The target is a cupin 2 conserved barrel domain-containing protein from Burkholderiales. Its site combines hydrophobic strand residues with flanking charges and loops.

Target sequence: MAIPHVASGQVVPLIPSPGDTTSAQTVALFKTEHLEVIRLVLPTAKAFPPHKVAGDITVQCLRGAISFTMGDEGSEREQVLSAGEMLYLAGGVRHGLVGLEDATALVTIVLHT

Starting minibinder, 83 residues: SEEIDELILEFLEETAEKYDLSRYEWIELLSEAEEEELAVKVYRLMYRQDKRFAYEYLETVKENPKLKKYLPKFAEVFKEENQ

Modelled complex:
């Protein structure tokens, strides 16, 4: 279930409290003309298929671990992102994600107008 | 499966038009939709919320074995929504 976007100046928890059922889903925290910020939730084995976005991306793993596949078919490489680590991807880089542990991450996407 | 498509439809009816979804939420919904009619409905809603991303995402659609068969229908969304 989607949630209302966070307002400018509003504090939002990135790691929900125990028993908070809204933490079970990937949601946009906010979007502006220039920035999209997402709390990504990847249970073990859940996958996002390979895709591209035009803007630069950062992914900060907050809990668990994520397997990233990066690059074009036939030349893909894989890296694991664990809690406390961050990964940068340039805009247009094809990537896919798989949860290796129940993972939560903060994703920031730079938007160009 | 039919169960997944029912969950996607319920989500769309309850929340997607109320809240501006992220790129990853749109990617997830399209990747999980199993019927053409639902996939086109998801894509049309994505277009209405974020026309630029909908256009951008066609490159991924062309390379995705599941979604590329829907490419003509996704392209029609641009014609229909611009009239």
């Amino acid at each position: 279930m989607a949630i209302p976007h966070v307002a400018s100046g509003q504090v939002v928890p990135l790691i929900p409290s125990p028993g908070d059922t809204t933490s079970a889903q990937t949601v946009a925290l906010f979007k502006t003309e220039h920035l999209e910020v997402i709390r990504l939730v990847l249970p073990t084995a859940k996958a996002f298929p390979p895709h591209k976005v035009a803007g630069d991306i950062t992914v900060q793993c907050l809990r668990g671990a994520i397997s990233f596949t990066m690059g074009d078919e036939g030349s893909e490489r894989e890296q694991v992102l664990s809690a406390g680590e961050m990964l940068y991807l340039a805009g247009g880089v094809r990537h896919g994600l798989v949860g290796l542990e129940d993972a939560t991450a903060l994703v920031t996407i730079v938007l160009h107008t | 499966s039919e169960e997944i498509d029912e969950l996607i439809l319920e989500f769309l009816e309850e929340t997607a038009e109320k809240y501006d979804l992220s790129r990853y939420e749109w990617i997830e919904l399209l990747s999980e939709a199993e019927e053409e009619e639902l996939a086109v409905k998801v894509y049309r809603l994505m277009y209405r919320q974020d026309k630029r991303f909908a256009y951008e995402y066609l490159e991924t659609v062309k390379e995705n074995p599941k979604l590329k068969k829907y490419l003509p229908k996704f392209a029609e969304v641009f014609k229909e929504e611009n009239q």

All structures and binding outcomes here are computed predictions, not measurements.

At the start, binder helix 2 lies across target Ile38, Leu40 and Phe48. The preceding loop meets target His5 and Lys31, while helix 4 follows the target loop from His51 to Ala54.

## Candidate 1

For Arg23Asn, Tyr24Val and Ile27Tyr, predicted binding is lower. In the parent sequence, the best design so far, Arg23 forms a salt bridge with target Glu36, and Tyr24 and Ile27 both touch target Phe48. The shorter residues at 23 and 24 may give up charge pairing and packing, but the candidate has no reliable pose to show this.

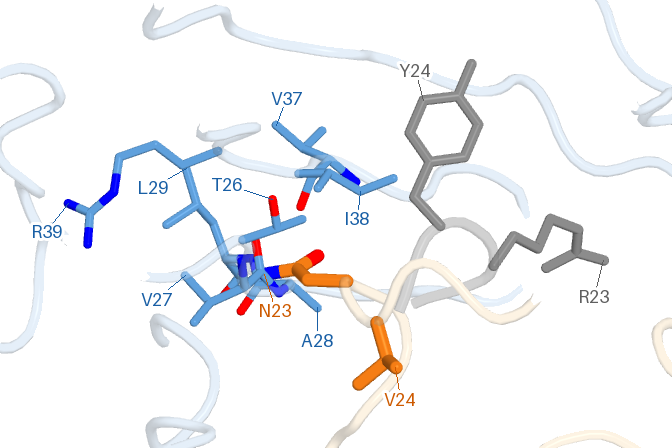
Tyr24Val and Arg23Asn overlaid on the parent pose near target Thr26 and Ile38, with old side chains gray, new ones orange and target residues blue. In every panel, a dashed line is a polar contact in that particular model; the text counts only contacts that most of the models share.

## Candidate 2

The Tyr24Glu and Glu56Met variant, set against the parent sequence, is a weaker predicted binder. Its placement is uncertain, but a charge beside target Ile38, Leu40 and Phe48 is plausibly costly to bury. Methionine also lacks the carboxylate with which binder Glu56 can hydrogen-bond to the backbone of target Ala54.

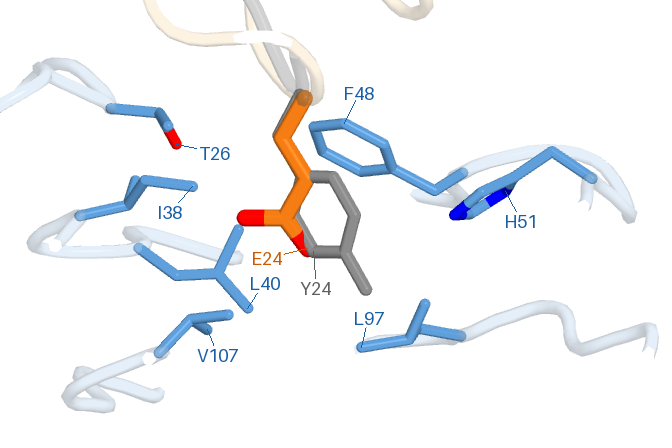
Tyr24Glu overlaid on the parent pose among target Ile38, Leu40 and Phe48.

## Candidate 3

Per the model, binding after Glu14Leu, Glu32Phe and Thr60Arg moves downward. Binder Glu14 only grazes target Met1, so the likelier costs are losing the Glu32 salt bridge to target Lys46 and crowding target His51 with arginine. No dependable pose confirms either.

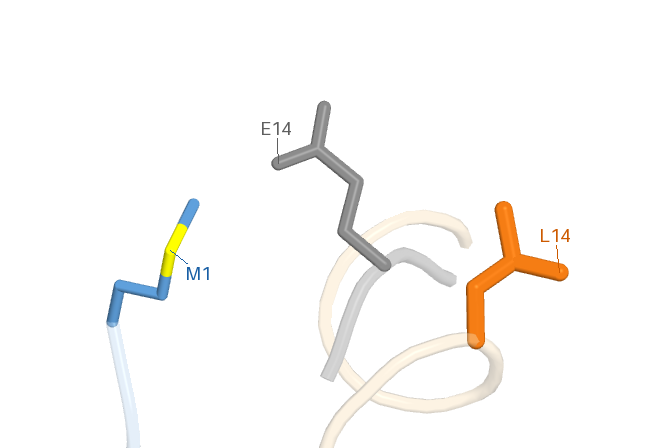
Glu14Leu overlaid on the parent pose beside target Met1.

## Candidate 4

For Ala39Thr and Phe53Tyr, predicted binding is higher. Binder Phe53 hardly reaches target Val53, whereas tyrosine, with its added hydroxyl, hydrogen-bonds to target Lys31 and Glu36. Binder position 39 makes no lasting target contact either way, so tyrosine is the likelier contributor, though it is not tested alone. Both replacements carry forward.

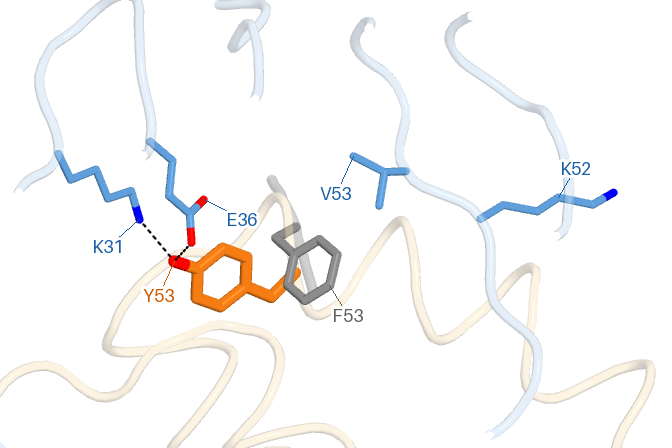
Phe53Tyr with target Lys31, Glu36 and Val53.

## Candidate 5

The Tyr24Leu, Glu28Gly and Pro65Lys variant is a much weaker predicted binder than the parent sequence. It shrinks the side chain on the target's hydrophobic patch, removes the acid paired with target Lys46, and replaces a loop proline that has no steady target contact. Without a trustworthy pose, the cause stays open.

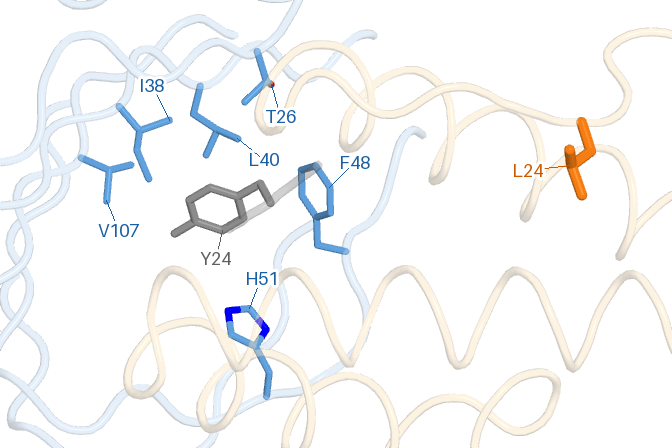
Tyr24Leu overlaid on the parent pose near target Ile38, Leu40 and Phe48.

## Candidate 6

Modelled binding after Glu28Gly, Tyr53Phe and Pro65Lys moves sharply downward. The candidate cannot be placed reliably, but phenylalanine lacks the hydroxyl that reaches target Lys31 and Glu36. Glu28Gly and Pro65Lys recur from the previous candidate and together might loosen the binder's fold.

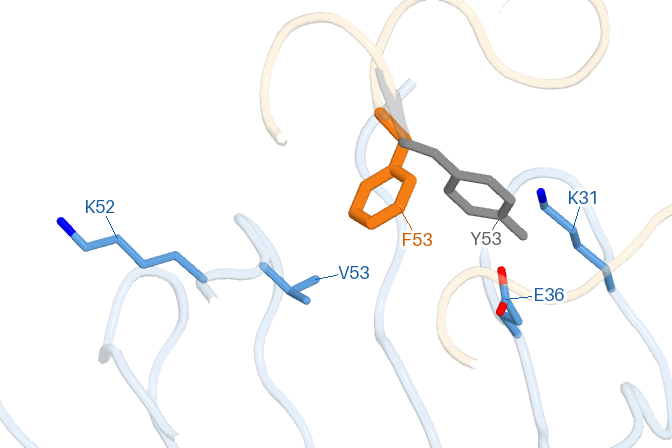
Tyr53Phe with target Lys31, Glu36 and Val53.

## Candidate 7

For Tyr24Leu, Glu28Gly and Arg52Gly, predicted binding is much lower. In the parent sequence, Arg52 rests against target Leu111 and hydrogen-bonds to the backbone of target His112. Losing that side chain while putting glycine into two helices may be too disruptive, although the new contacts are unresolved.

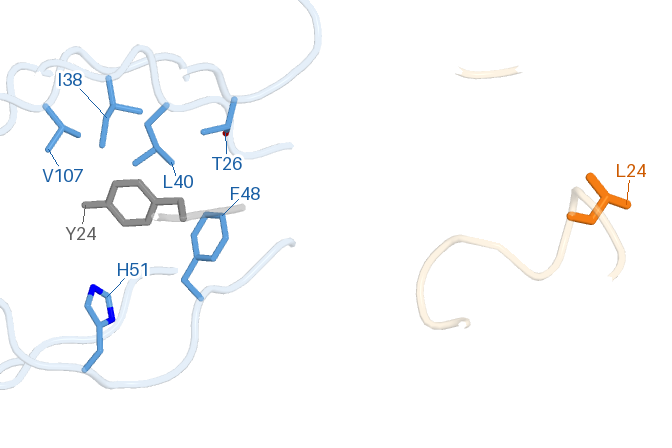
Tyr24Leu overlaid on the parent pose near target Thr26, Ile38 and Phe48.

## Candidate 8

The Arg23Asn, Glu25Ala and Glu28Ile variant is a weaker predicted binder than the parent sequence. Binder Asn23 makes a backbone hydrogen bond to target Glu36 but loses the salt bridge, and Ala25 gives up only glancing contacts. Binder Ile28 trades pairing with target Lys46 for packing against target Phe48, which apparently does not compensate.

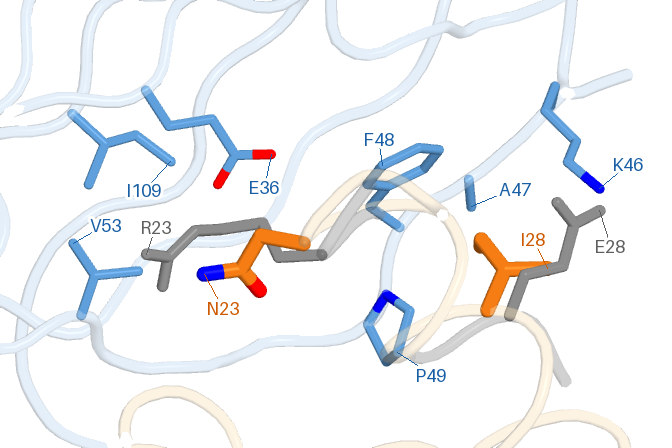
Arg23Asn and Glu28Ile with target Glu36, Lys46 and Phe48.

## Candidate 9

Per the model, binding after Leu7Arg, Tyr24Leu and Ser31Asp moves upward. Binder Leu24 keeps contact with target Thr26, Ile38 and Phe48 while releasing Leu40 and Val107, suggesting that this patch does not require a ring. Binder Asp31 newly touches target Pro49, and Arg7 stays off the interface. Elsewhere, binder Asp20 regains its bonds to target His5 and Lys31. The credit cannot be divided, and all three replacements carry forward.

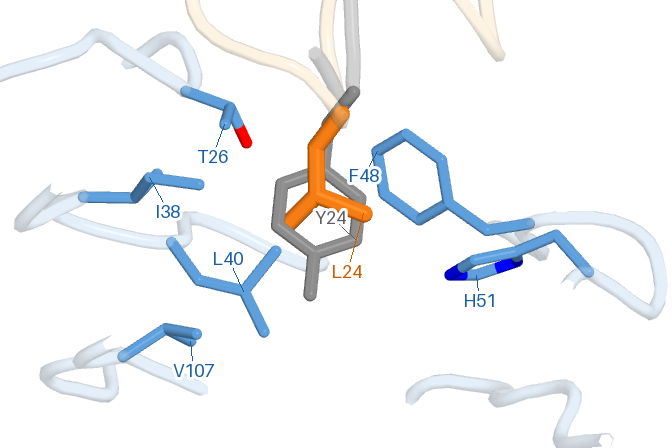
Tyr24Leu with target Thr26, Ile38 and Phe48.

## Candidate 10

For Arg23Thr, Leu24Ile and Glu25Met, predicted binding is much lower. Threonine cannot form arginine's salt bridge to target Glu36, and isoleucine, branching nearer the backbone, may fit target Ile38 and Phe48 less well. With no credible pose, methionine's effect beside target Thr26 is unknown.

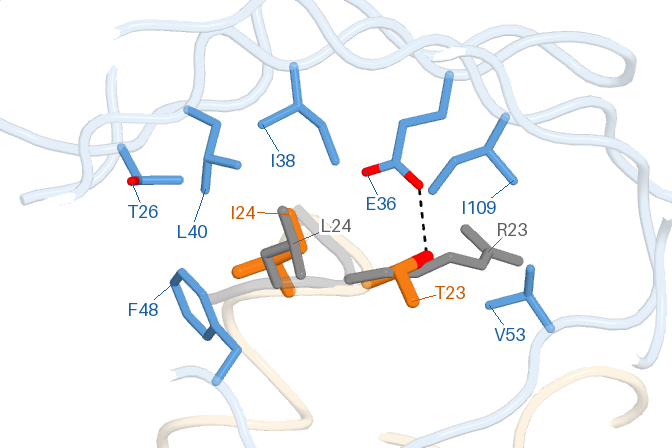
Leu24Ile and Arg23Thr with target Glu36, Ile38 and Phe48.

## Candidate 11

The Leu24Val and Glu63Gln variant, set against the parent sequence, is a far weaker predicted binder. Binder Val24 touches target Leu40 but loses Ile38. Neutral Gln63 gives up the salt bridge to target Lys52 and merely brushes Arg94. Binder Asp20 also loses target His5 and Lys31, so the disturbance appears to spread across the interface.

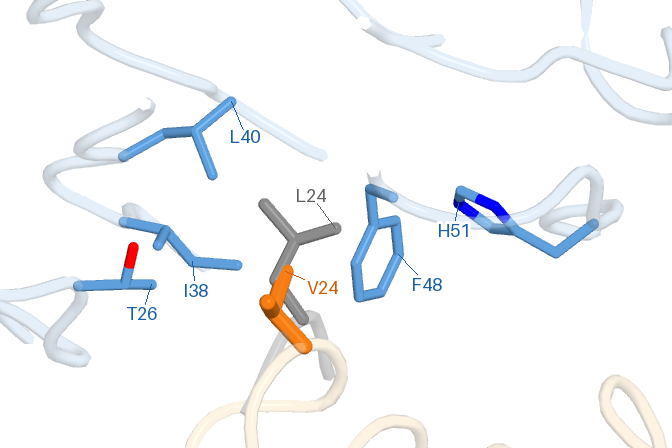
Leu24Val with target Ile38, Leu40 and Phe48.

## Candidate 12

Computed binding after Asp20His, Glu28Phe and Arg52Gln moves steeply downward. Binder His20 loses the salt bridge to target Lys31 and the backbone hydrogen bond to target His5. Binder Phe28 still lies against target Lys46 and Phe48, without charge pairing, and Gln52 scarcely reaches target His112. The combined polar losses probably explain the drop.

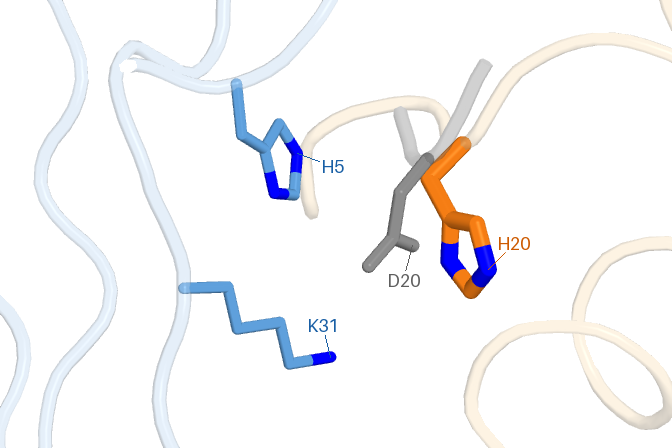
Asp20His with target His5 and Lys31.

## Candidate 13

For Asp50Glu and Arg52Val, predicted binding is much lower. The first lengthens an acid near target Lys31, and the second removes the side chain bonded to the backbone of target His112. Valine may also suit binder helix 4 poorly, but the complex is too uncertain to tell.

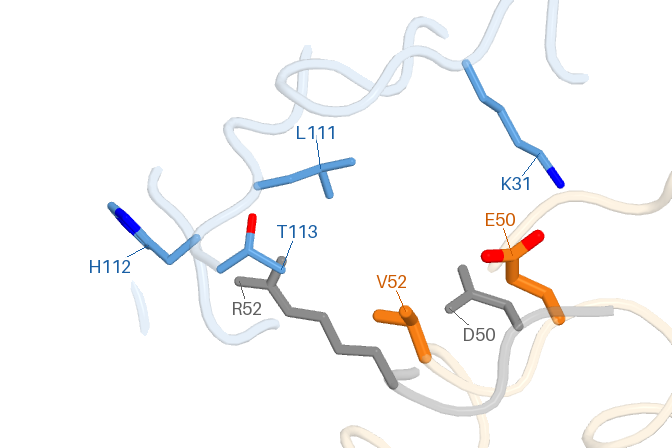
Arg52Val and Asp50Glu with target Lys31, Leu111 and His112.

## Candidate 14

The Leu24Asp, Ile27Leu and Arg52Lys variant is a far weaker predicted binder than the parent sequence. No firm pose emerges. A charge facing target Ile38 and Phe48 is the main suspect, echoing Tyr24Glu, though the milder replacements near target Pro49 and His112 could contribute.

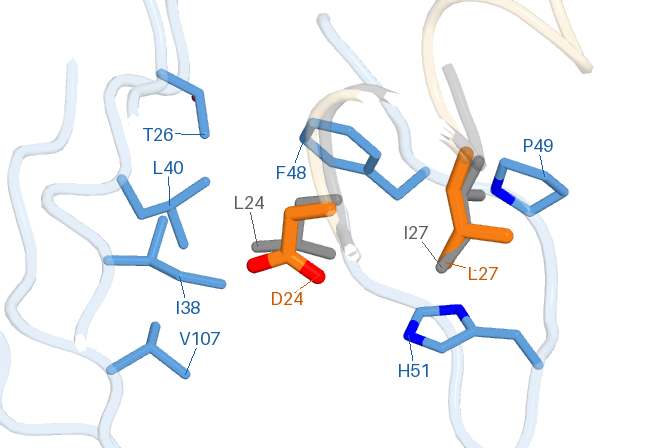
Leu24Asp and Ile27Leu overlaid on the parent pose near target Ile38, Phe48 and Pro49.

## Candidate 15

Per the model, binding after Arg23Ala, Leu24Ser and Thr60Ser falls a long way. In the parent sequence, these residues meet target Glu36, Phe48 and His51, respectively. Shortening all three probably strips away both charge pairing and nonpolar packing, though the candidate's placement is unclear.

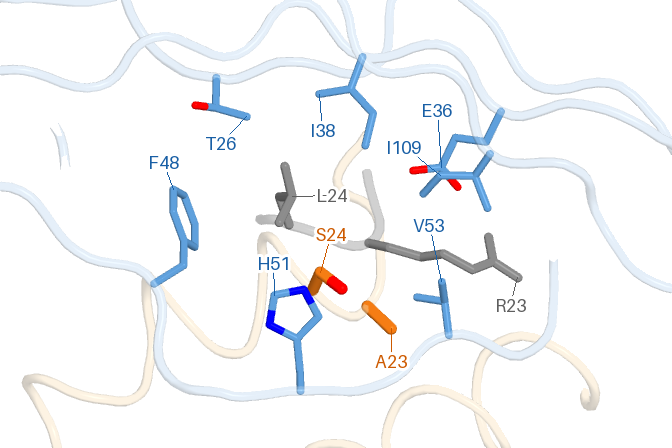
Arg23Ala and Leu24Ser overlaid on the parent pose near target Glu36, Ile38 and Phe48.

## Candidate 16

For Ile27Val, Glu28Gly and Tyr47Ala, predicted binding is higher. Binder Val27 stays against target Pro49 and His51, Gly28 loses the salt bridge to target Lys46, and position 47 remains off the interface. Binder Tyr53 gains a hydrogen bond to the backbone of target Lys52 and contact with target Val53. Smaller side chains may let the helices settle differently, but the contacts do not fully explain the gain. All three replacements carry forward.

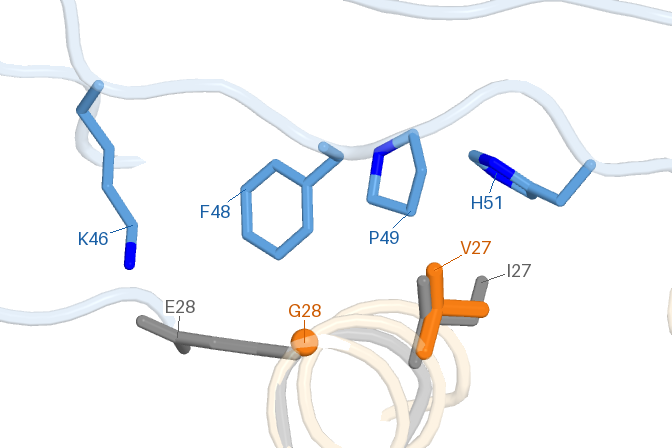
Ile27Val and Glu28Gly with target Lys46, Phe48, Pro49 and His51.

## Candidate 17

The Leu21Phe, Ser22Asp and Glu63Arg variant is a much weaker predicted binder than the parent sequence. Its pose is unsettled. Binder Asp22 would bring charge against target Ala28 and Ile38, and Arg63 would turn attraction to target Lys52 into repulsion. Binder Phe21 might disturb the backbone hydrogen bond to target Lys31.

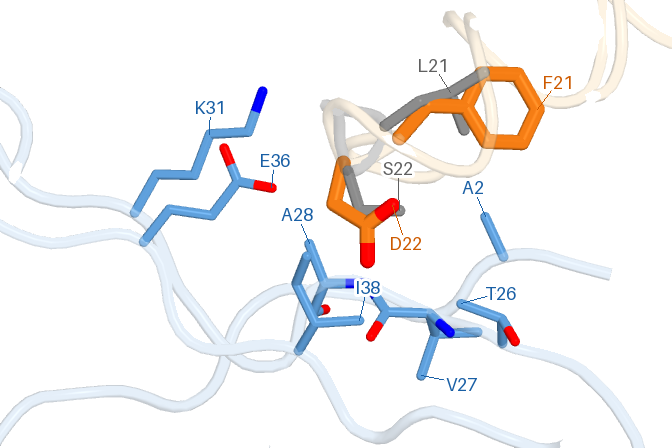
Ser22Asp and Leu21Phe overlaid on the parent pose near target Ala28, Lys31 and Ile38.

## Candidate 18

Modelled binding after Leu21Asn and Asp50Trp moves sharply downward. Both original residues engage target Lys31, Leu21 by a backbone hydrogen bond and Asp50 by a salt bridge. Tryptophan removes the charge and may crowd this polar spot, though no reliable pose shows it.

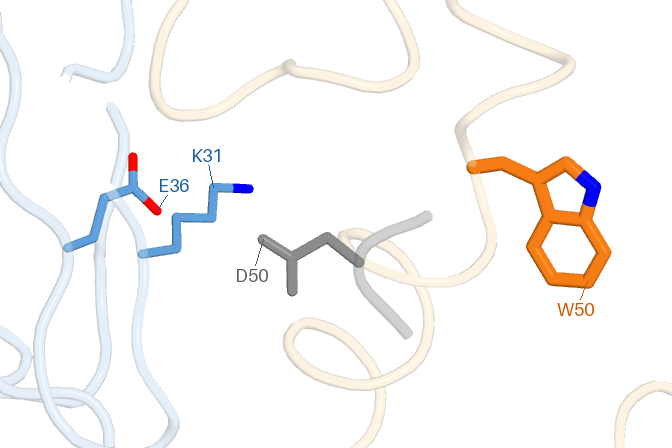
Asp50Trp overlaid on the parent pose near target Lys31 and Glu36.

## Final design

Candidate 16 is the best overall: SEEIDERILEFLEETAEKYDLSRLEWVGLLDEAEEEELTVKVYRLMARQDKRYAYEYLETVKENPKLKKYLPKFAEVFKEENQ

It carries Leu7Arg, Tyr24Leu, Ile27Val, Glu28Gly, Ser31Asp, Ala39Thr, Tyr47Ala and Phe53Tyr. Its predicted binding is far better than the starting design's, with moderate confidence in the interface.

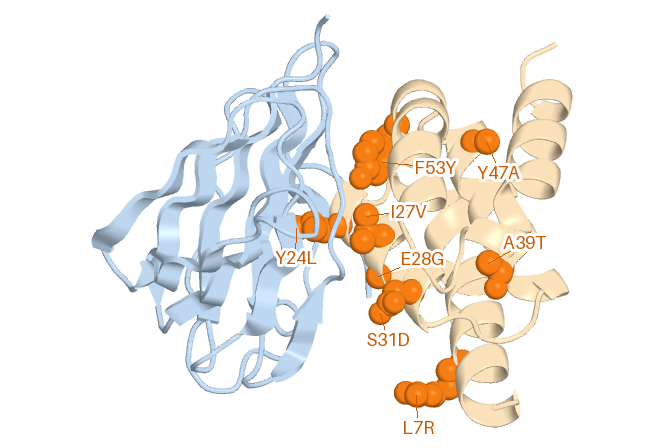
The final complex, with the target pale blue, the binder pale orange and side chains that differ from the start as orange spheres.

## What the target wants

No replacement is tested alone, so these preferences are inferred. The predictions favor a sizeable hydrophobic residue at binder position 24 against target Ile38 and Phe48. Leucine or tyrosine can serve, while every candidate with an acid, serine, valine or isoleucine there fares worse. Valine or isoleucine suits binder position 27, beside target His51.

Around this patch, they favor complementary charges: binder Arg23 for target Glu36, binder Asp20 and Asp50 for target Lys31, binder Glu32 for target Lys46, and binder Glu63 for target Lys52. Binder Tyr53, Glu56 and Thr60 add hydrogen bonds to the target's loop backbone. The salt bridge from binder position 28 is dispensable in at least one setting, though Gly28, like Leu24, appears in both gains and large losses.

The predictions argue against placing charge at binder positions 22 or 24, removing or reversing the remaining charge pairs, and replacing binder Arg52, even though it is not among the final contacts.